Biochemist: The target is a clan AA aspartic protease from Candidatus Gottesmanbacteria, possibly just one domain of it, and the binder is a nanobody.

Target sequence: MIYLSASHHPHAKVHVKFNNTWSTVDCLIDTGFSSGIALPVKYLSLINERAKWRQSFELADGSLVELDVYKLSIRYADKTKIVSAIFSQGKDALLGVEFLDGYSLFLDLKNYKVSLS

Starting nanobody: EVQLVESGGGLVQPGGSLRLSCAASGFTFSNYRMAWFRQAPGKEREGVSGIRISDGSTYYADSVKGRFTISSDNAKNTVYLQMNSLRPEDTAVYYCARTAYPSGYRSPYIIFAYWGKGTLVTVSS

The predicted pose of the binder on its target:
């Protein structure tokens, strides 16, 4: 399911595979985020996977951090993709360009419409 | 093609100074964020200092504040790291890096996608 929040930000509910279980995660769509998904750190205890590599990021305050990168399966509209994932101290899950690649994202703030096909 | 070429590394005594340079090419220099990272033997890579070229705003890791200064020369497409009061724990390979997206993008996580090969700094008696 894809929708605009009360503040008009685009969201998608996707299914993320944690170990052998699929869970629904409500994600903010963030076209400025290069990776596949950023998840609140509370989800880290649900996976058995080891980190695949580390990556360097600039945070919103300009600080520089190194974060572990994982590979996770995400399902949306009966399609499954394996994407890069990071775990963060933030409360929001983010869906990034690596996931969105291959879809058409339509956002109409004049008519309050959003779609991901 | 994006290229980042570091220079200025070498052997220096504790308390000494070095200036590192990062020559950048293949992109519109003023649009991006640049940073220095370092990696000491057996240690994880860590962020040292960053600069947003468009407005000159800077970031410094706590371990280098007051000793290191990041700057840029936009006419030469070059970022500098002036390192003063060097300590043995500053010994590392220093890498120049550029963000994936221009400064106008807002995201809580902006990846550093382009990297130089590094320049070695050794602080030793």
């Amino acid at each position: 399911m894809i929708y605009l929040s009360a503040s008009h930000h685009p969201h998608a509910k996707v299914h993320v595979k944690f170990n052998n279980t699929w869970s629904t995660v409500d994600c903010l769509i963030d076209t400025g985020f290069s990776s596949g998904i950023a998840l609140p750190v509370k989800y880290l205890s649900l996976i058995n996977e080891r980190a695949k590599w580390r990556q360097s990021f600039e945070l919103a305050d300009g600080s520089l951090v190194e974060l572990d990168v994982y590979k996770l399966s995400i399902r949306y509209a009966d399609k499954t993709k394996i994407v890069s994932a990071i775990f963060s101290q933030g409360k929001d899950a983010l869906l990034g360009v690596e996931f969105l690649d291959g879809y058409s994202l339509f956002l109409d703030l004049k008519n309050y419409k959003v779609s991901l096909s | 093609e994006v290229q980042l070429v570091e220079s200025g590394g070498g052997l220096v005594q504790p308390g000494g100074s070095l200036r590192l340079s990062c020559a950048a090419s293949g992109f519109t220099f003023s649009n991006y964020r640049m940073a220095w990272f370092r990696q000491a033997p057996g240690k994880e890579r860590e962020g040292v200092s960053g600069i947003r070229i468009s407005d000159g705003s800077t970031y410094y890791a706590d371990s280098v504040k007051g000793r290191f200064t990041i700057s840029s020369d936009n006419a030469k497409n070059t970022v500098y790291l002036q390192m003063n009061s060097l300590r043995p724990e500053d010994t590392a390979v220093y890498y120049c890096a550029r963000t994936a997206y221009p400064s106008g993008y807002r995201s809580p996580y902006i990846i550093f996608a382009y990297w130089g090969k590094g320049t070695l700094v050794t602080v030793s008696s």

Where do they meet?

Structural biologist: Along the target's strand residues from Arg54 to Leu67, beside Ile86, Ser88 and loop residues including Asp30, Gly32, Phe33, Ser34 and Leu94. Numbering is sequential along each chain, with no antibody scheme. None of these binders has been made or tested, so structures and outcomes alike are computed.

Biochemist: Each round changes the best nanobody so far, the parent. Take S107D in CDR3, where the serine hydrogen-bonds to target Asp30 and lies against Gly32. Would binding be unaffected?

Structural biologist: No, predicted binding rises, and this becomes the parent. Asp107 gives up Asp30, keeps Gly32, reaches target Phe33 and hydrogen-bonds to Ser34, including its backbone. Binder Pro108 also gains Phe33. A carboxylate is a good acceptor, so it probably anchors CDR3 more firmly to this loop.

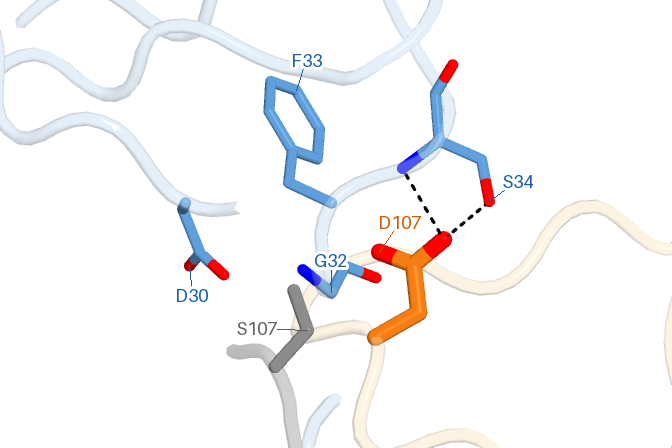
S107D beside target Asp30, Gly32, Phe33 and Ser34, with the old side chain gray, the new one orange and target residues blue. In every panel, a dashed line is a polar contact in that particular model; only those that persist from model to model count as bonds in the text.

Biochemist: Next come A100R and P108S. Ala100 has no lasting contact, while Pro108 rests on target Phe33. Which way does affinity move?

Structural biologist: Downward, by prediction. Arg100 finds no partner, and Ser108 only grazes the target. Losing proline's rigidity and nonpolar contact could explain it, but the two changes aren't separated.

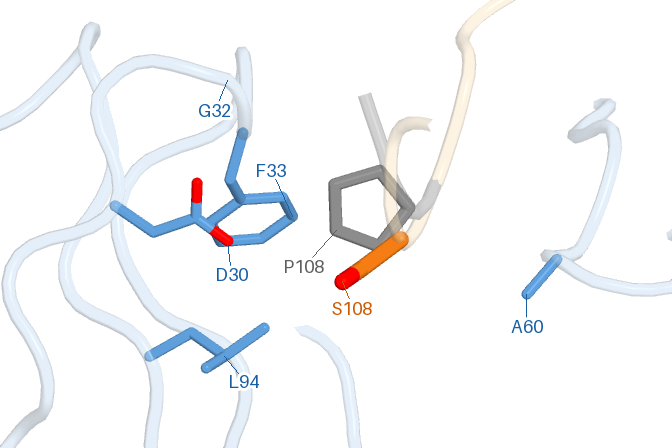
P108S near target Asp30, Gly32, Phe33, Ala60 and Leu94.

Biochemist: In R106L with D107L, Arg106 just brushes target Gly32, and Asp107 holds those bonds to Ser34. How would you describe the impact?

Structural biologist: Strongly negative in the models. Both leucines merely skim the target, and binder Pro108 loses Phe33. Leucine's side chain cannot hydrogen-bond, so I suspect the lost anchor, though Leu106 may contribute.

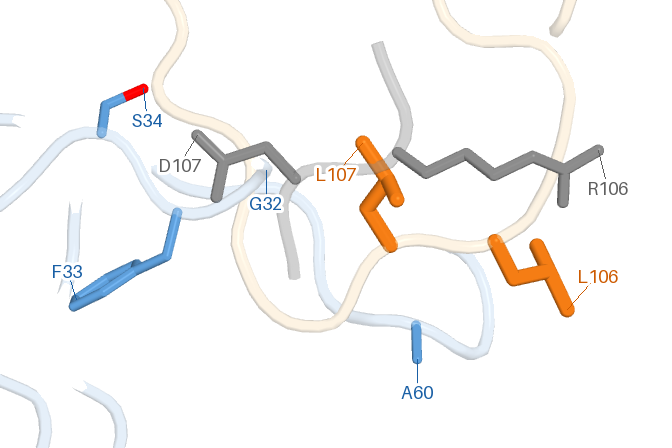
R106L and D107L with target Gly32, Phe33, Ser34 and Ala60.

Biochemist: G50H changes a CDR2 glycine in faint contact with target Leu64. Does that damage binding?

Structural biologist: It does; predicted binding suffers badly, and the complex can no longer be modelled reliably. There may simply be no room for a ring where glycine sat.

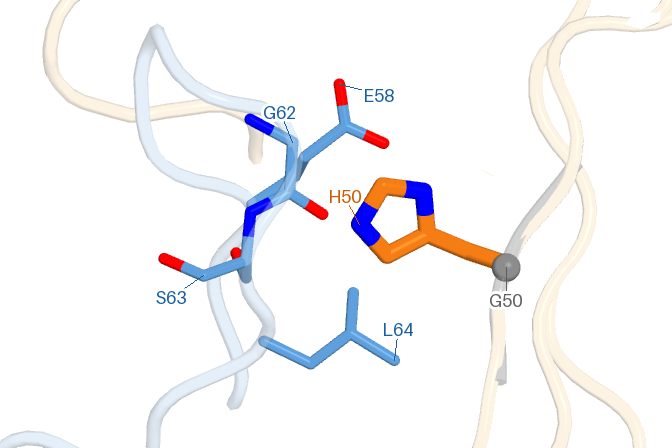
G50H laid onto the parent's pose, near target Glu58, Gly62, Ser63 and Leu64.

Biochemist: Also in CDR2, Tyr59 lies against target Gly62, Ser63 and Leu64. Would Y59H leave binding as it is?

Structural biologist: Yes, essentially, as computed, and the parent stays. His59 loses Leu64 but keeps the other two and hydrogen-bonds to the Gly62 backbone. Binder Phe112 adds a backbone bond to target Gln55. Polar gains may offset the lost packing.

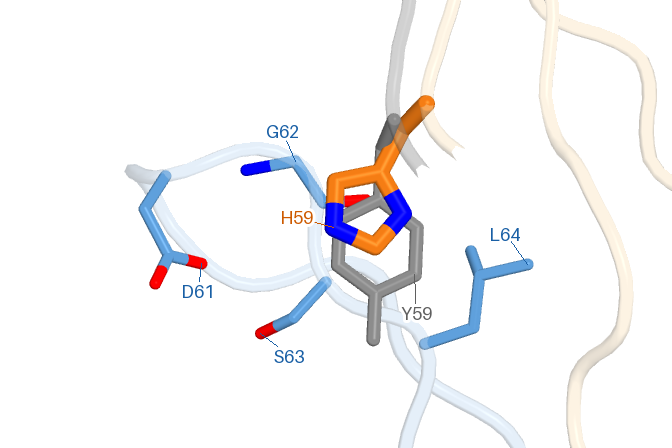
Y59H beside target Asp61, Gly62, Ser63 and Leu64.

Biochemist: Now Y101F with Y109R. Tyr101 touches target Ser34. Tyr109 sits among target Phe33, Phe57, Leu59, Leu67 and Ile86, and touches and hydrogen-bonds to Ser88. Where does affinity go?

Structural biologist: Predicted affinity drops steeply, with no trustworthy binding arrangement. Putting arginine's charge in a hydrophobic pocket is the likelier cause, though Y101F isn't tried alone.

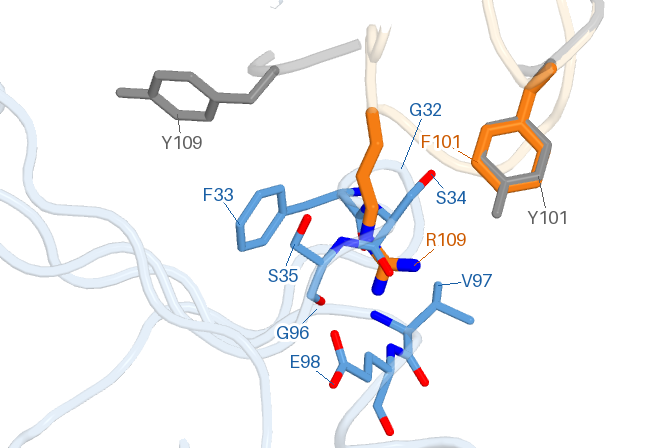
Y101F and Y109R laid onto the parent's pose, near target Gly32, Phe33, Ser34 and Ser35.

Biochemist: What is the effect of P108Q alone, replacing the proline on target Phe33?

Structural biologist: Negative, most likely, in the prediction. Gln108 makes only glancing contacts, and binder Tyr109 loses its bond to target Ser88. Proline probably shapes the loop and positions its neighbour as well as supplying a contact.

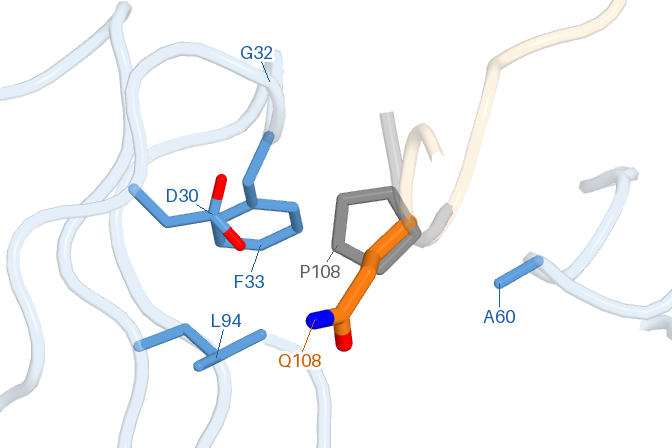
P108Q near target Asp30, Gly32, Phe33, Ala60 and Leu94.

Biochemist: N31D changes a CDR1 residue with no regular contact, and Y109F takes the hydroxyl off the pocket tyrosine bonded to target Ser88. Do they harm binding?

Structural biologist: They don't; predicted binding improves, and both pass into the new parent. Phe109 keeps all the packing without the hydrogen bond, while Asp31 stays clear of the target. The pocket may prefer a wholly nonpolar ring, but I can't divide the credit.

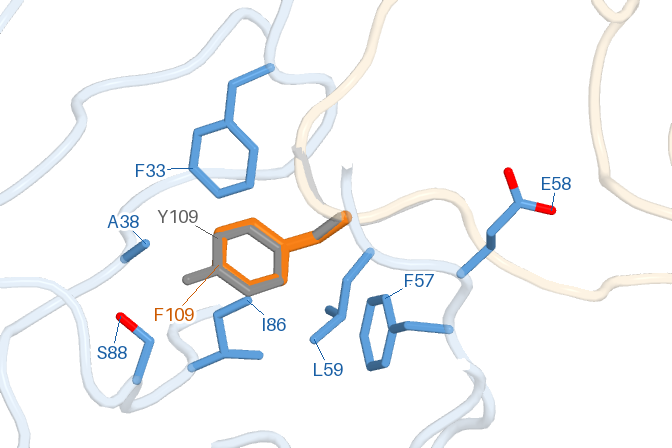
Y109F among target Phe33, Ala38, Phe57, Leu59, Ile86 and Ser88.

Biochemist: Consider P108V with I110Y. Pro108 now touches target Phe33 and Leu94, and Ile110 pairs backbone to backbone with Glu58. Is binding indifferent to them?

Structural biologist: No, it is predicted to drop sharply. Val108 keeps only Leu94. Tyr110 retains the backbone bond and leans on target Glu58, while binder Arg33 loses its packing there. The tyrosine may crowd that arginine, and valine may be a poor stand-in for proline's ring.

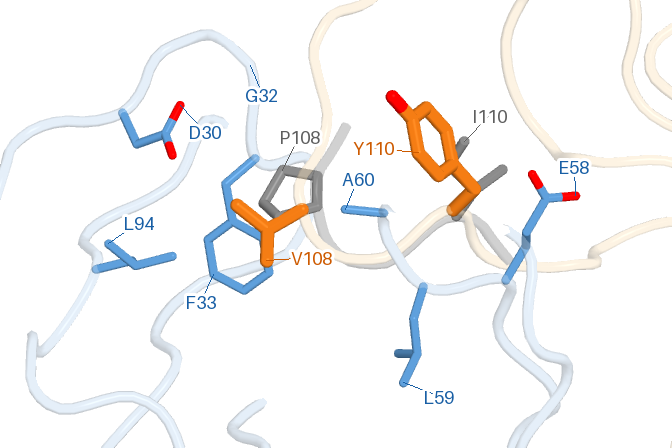
P108V and I110Y with target Phe33, Glu58, Leu59 and Leu94.

Biochemist: F109D replaces the ring lying among target Phe33, Phe57, Leu59, Leu67, Ile86 and Ser88. In which direction does affinity shift?

Structural biologist: Far downward in the calculation, and no credible complex emerges. Aspartate would leave the pocket underfilled and bury a charge. With the arginine variant, that suggests neither sign of charge suits it.

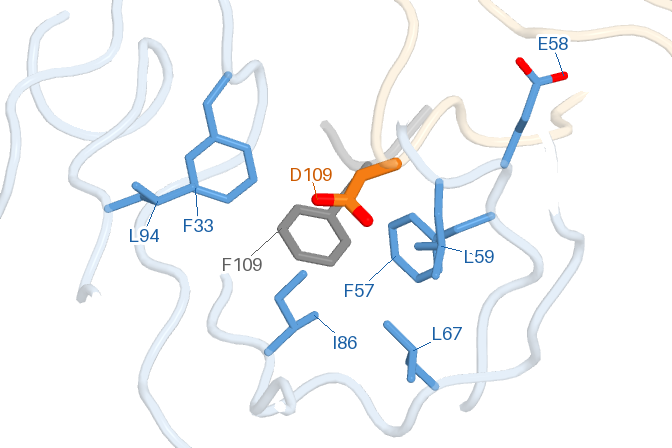
F109D laid onto the parent's pose, among target Phe33, Phe57, Leu59, Leu67 and Ile86.

Biochemist: Ala35, in CDR1, sits against target Leu64. How would you rate A35M?

Structural biologist: Very negative, as predicted; the nanobody has no dependable placement. Methionine suits leucine chemically, so size is the probable trouble. As with binder position 50, space around Leu64 seems tight.

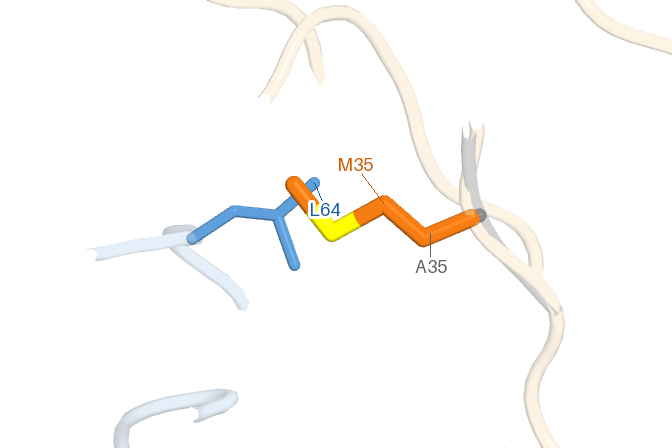
A35M laid onto the parent's pose, beside target Leu64.

Biochemist: Then D107Y with F112V. Asp107 bonds to target Ser34 and touches Gly32 and Phe33. Phe112 pairs with the backbone of target Ser56 and covers Ser56, Phe57, Glu58 and Leu64. Does binding suffer?

Structural biologist: It does, heavily, in the models. Tyr107 keeps only Gly32, Val112 loses Glu58 and Leu64, and Pro108 leaves Phe33. Binder Thr99 and Phe109 gain target Glu58 and Leu94 respectively, and Pro108 bonds to the Ala60 backbone, but that apparently can't make up for the anchor, the ring or both.

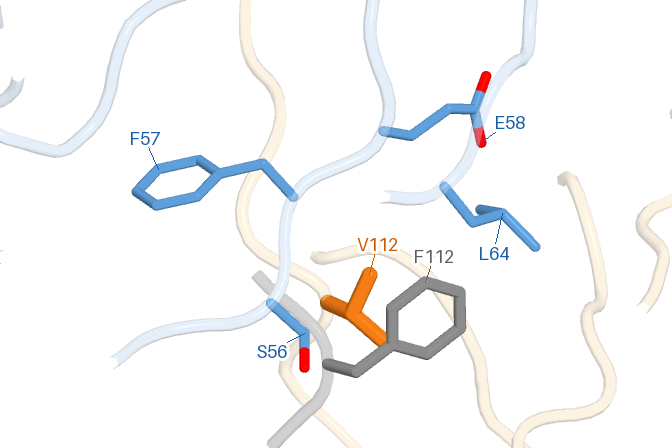
F112V with target Ser56, Phe57, Glu58 and Leu64.

Biochemist: For I110T with I111P, Ile110 has its backbone bond to target Glu58, and Ile111 lies on Gln55 and Phe57. Would binding stay the same?

Structural biologist: No, it is expected to rise, and both changes are carried forward. Thr110 and Pro111 keep the same contacts, and binder Asp107 even loses target Gly32, so contacts don't explain the gain. Perhaps proline stiffens the loop in its bound shape, or threonine suits a position that uses mainly its backbone.

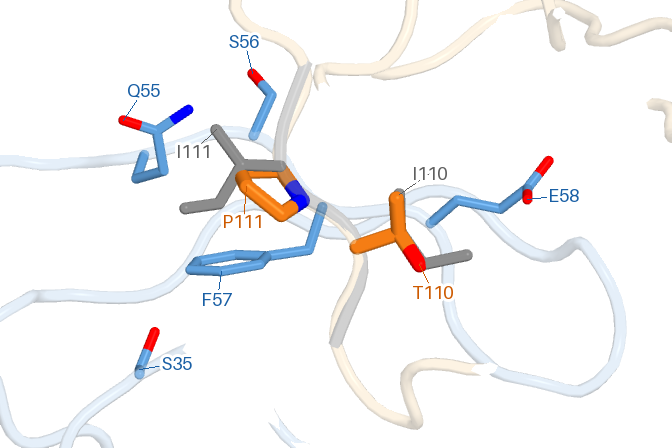
I110T and I111P along target Gln55, Ser56, Phe57 and Glu58.

Biochemist: T99S and A100K change two CDR3 residues with no persistent target contact. Which way does affinity go?

Structural biologist: Downward, the prediction says. Neither new residue engages the target, so the interface offers no explanation. An effect on the loop's shape is possible.

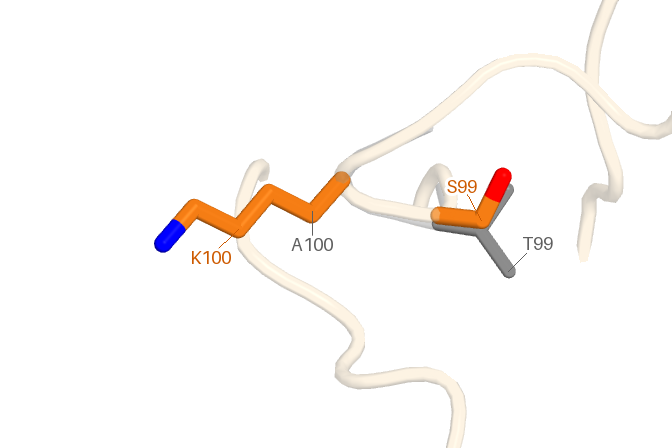
T99S and A100K, with no target residue close enough to be drawn.

Biochemist: What impact has A100K with R106H? Ala100 stands off the target, and Arg106 only grazes target Gly32.

Structural biologist: Negligible, most likely, in the models, so the parent stays. Lys100 has no partner, and His106 grazes Gly32 just as lightly. Both positions seem peripheral, and lysine is tolerated in this pairing.

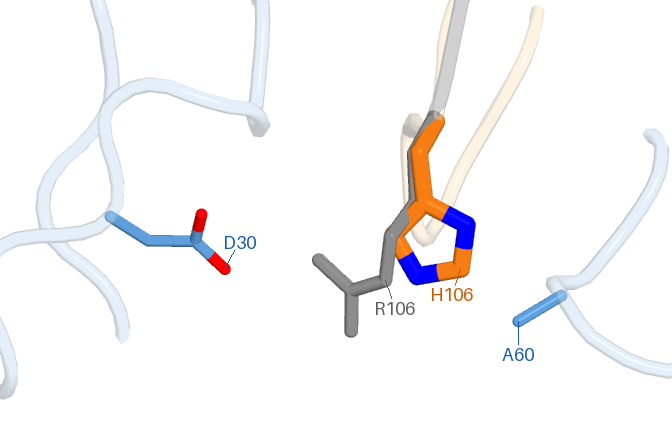
R106H near target Asp30 and Ala60.

Biochemist: And T99S with G104S, where neither original residue holds on to the target? Is binding damaged?

Structural biologist: It isn't; predicted binding is stable, and the parent is retained. Neither serine makes a lasting contact. T99S and A100K are thus each tolerated in other company, so their earlier loss can't be pinned on either alone.

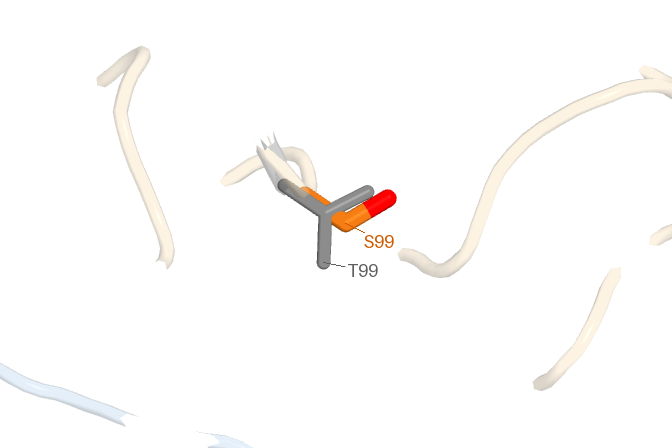
T99S, with no target residue near enough to be drawn.

Biochemist: P111W replaces the proline on target Gln55 and Phe57. Would that leave binding untouched?

Structural biologist: No, computed binding drops. Trp111 keeps both contacts and adds target Ser34, but binder Phe112 loses the backbone bond to Gln55 that it has in this parent. The bulkier, less constrained residue may disturb the strand pairing, despite touching more surface.

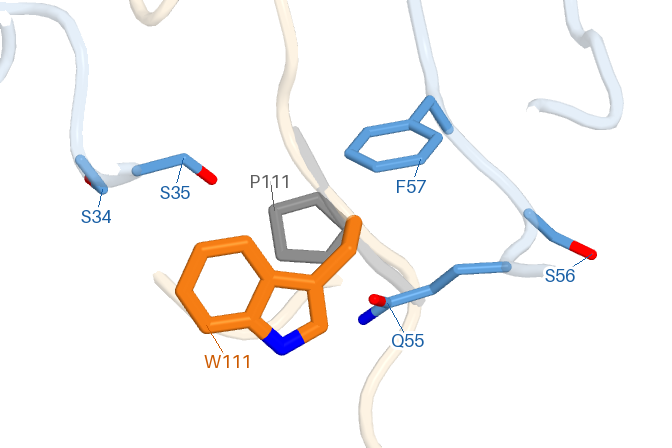
P111W with target Ser34, Ser35, Gln55, Ser56 and Phe57.

Biochemist: Which design comes out best overall?

Structural biologist: The one carrying N31D, S107D, Y109F, I110T and I111P. It is predicted to bind far better than the start, with a confidently modelled interface.

Final nanobody: EVQLVESGGGLVQPGGSLRLSCAASGFTFSDYRMAWFRQAPGKEREGVSGIRISDGSTYYADSVKGRFTISSDNAKNTVYLQMNSLRPEDTAVYYCARTAYPSGYRDPFTPFAYWGKGTLVTVSS

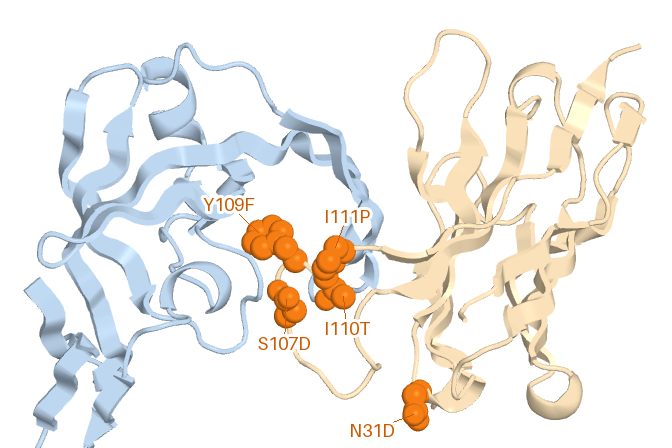
The whole final complex, with the target pale blue, the binder pale orange and side chains that differ from the start as orange spheres.

Biochemist: So what does this target want from a binder?

Structural biologist: The predictions favor a CDR3 with aspartate at 107 to bond to target Ser34, proline at 108 against Phe33, and an uncharged aromatic ring at 109 in the hydrophobic pocket, where phenylalanine serves without a hydroxyl. Binder residues 110 and 112 pair with the backbone of target Glu58 and Ser56. The favored run there is threonine, proline and phenylalanine, whose ring reaches target Leu64.

Around that core, binder Arg33, Glu44 and Arg45 form salt bridges with target Glu58, Arg54 and Glu66 respectively, and framework Phe37 and Trp115 lie on target Ser56, though none of these is varied. Binder position 59 takes tyrosine or histidine.

The predictions favor keeping binder positions 35 and 50 small beside target Leu64. They argue against charge at 109, replacing Pro108 and tryptophan at 111, and, less certainly because the changes come in pairs, against large side chains at 107, tyrosine at 110 or a smaller residue at 112.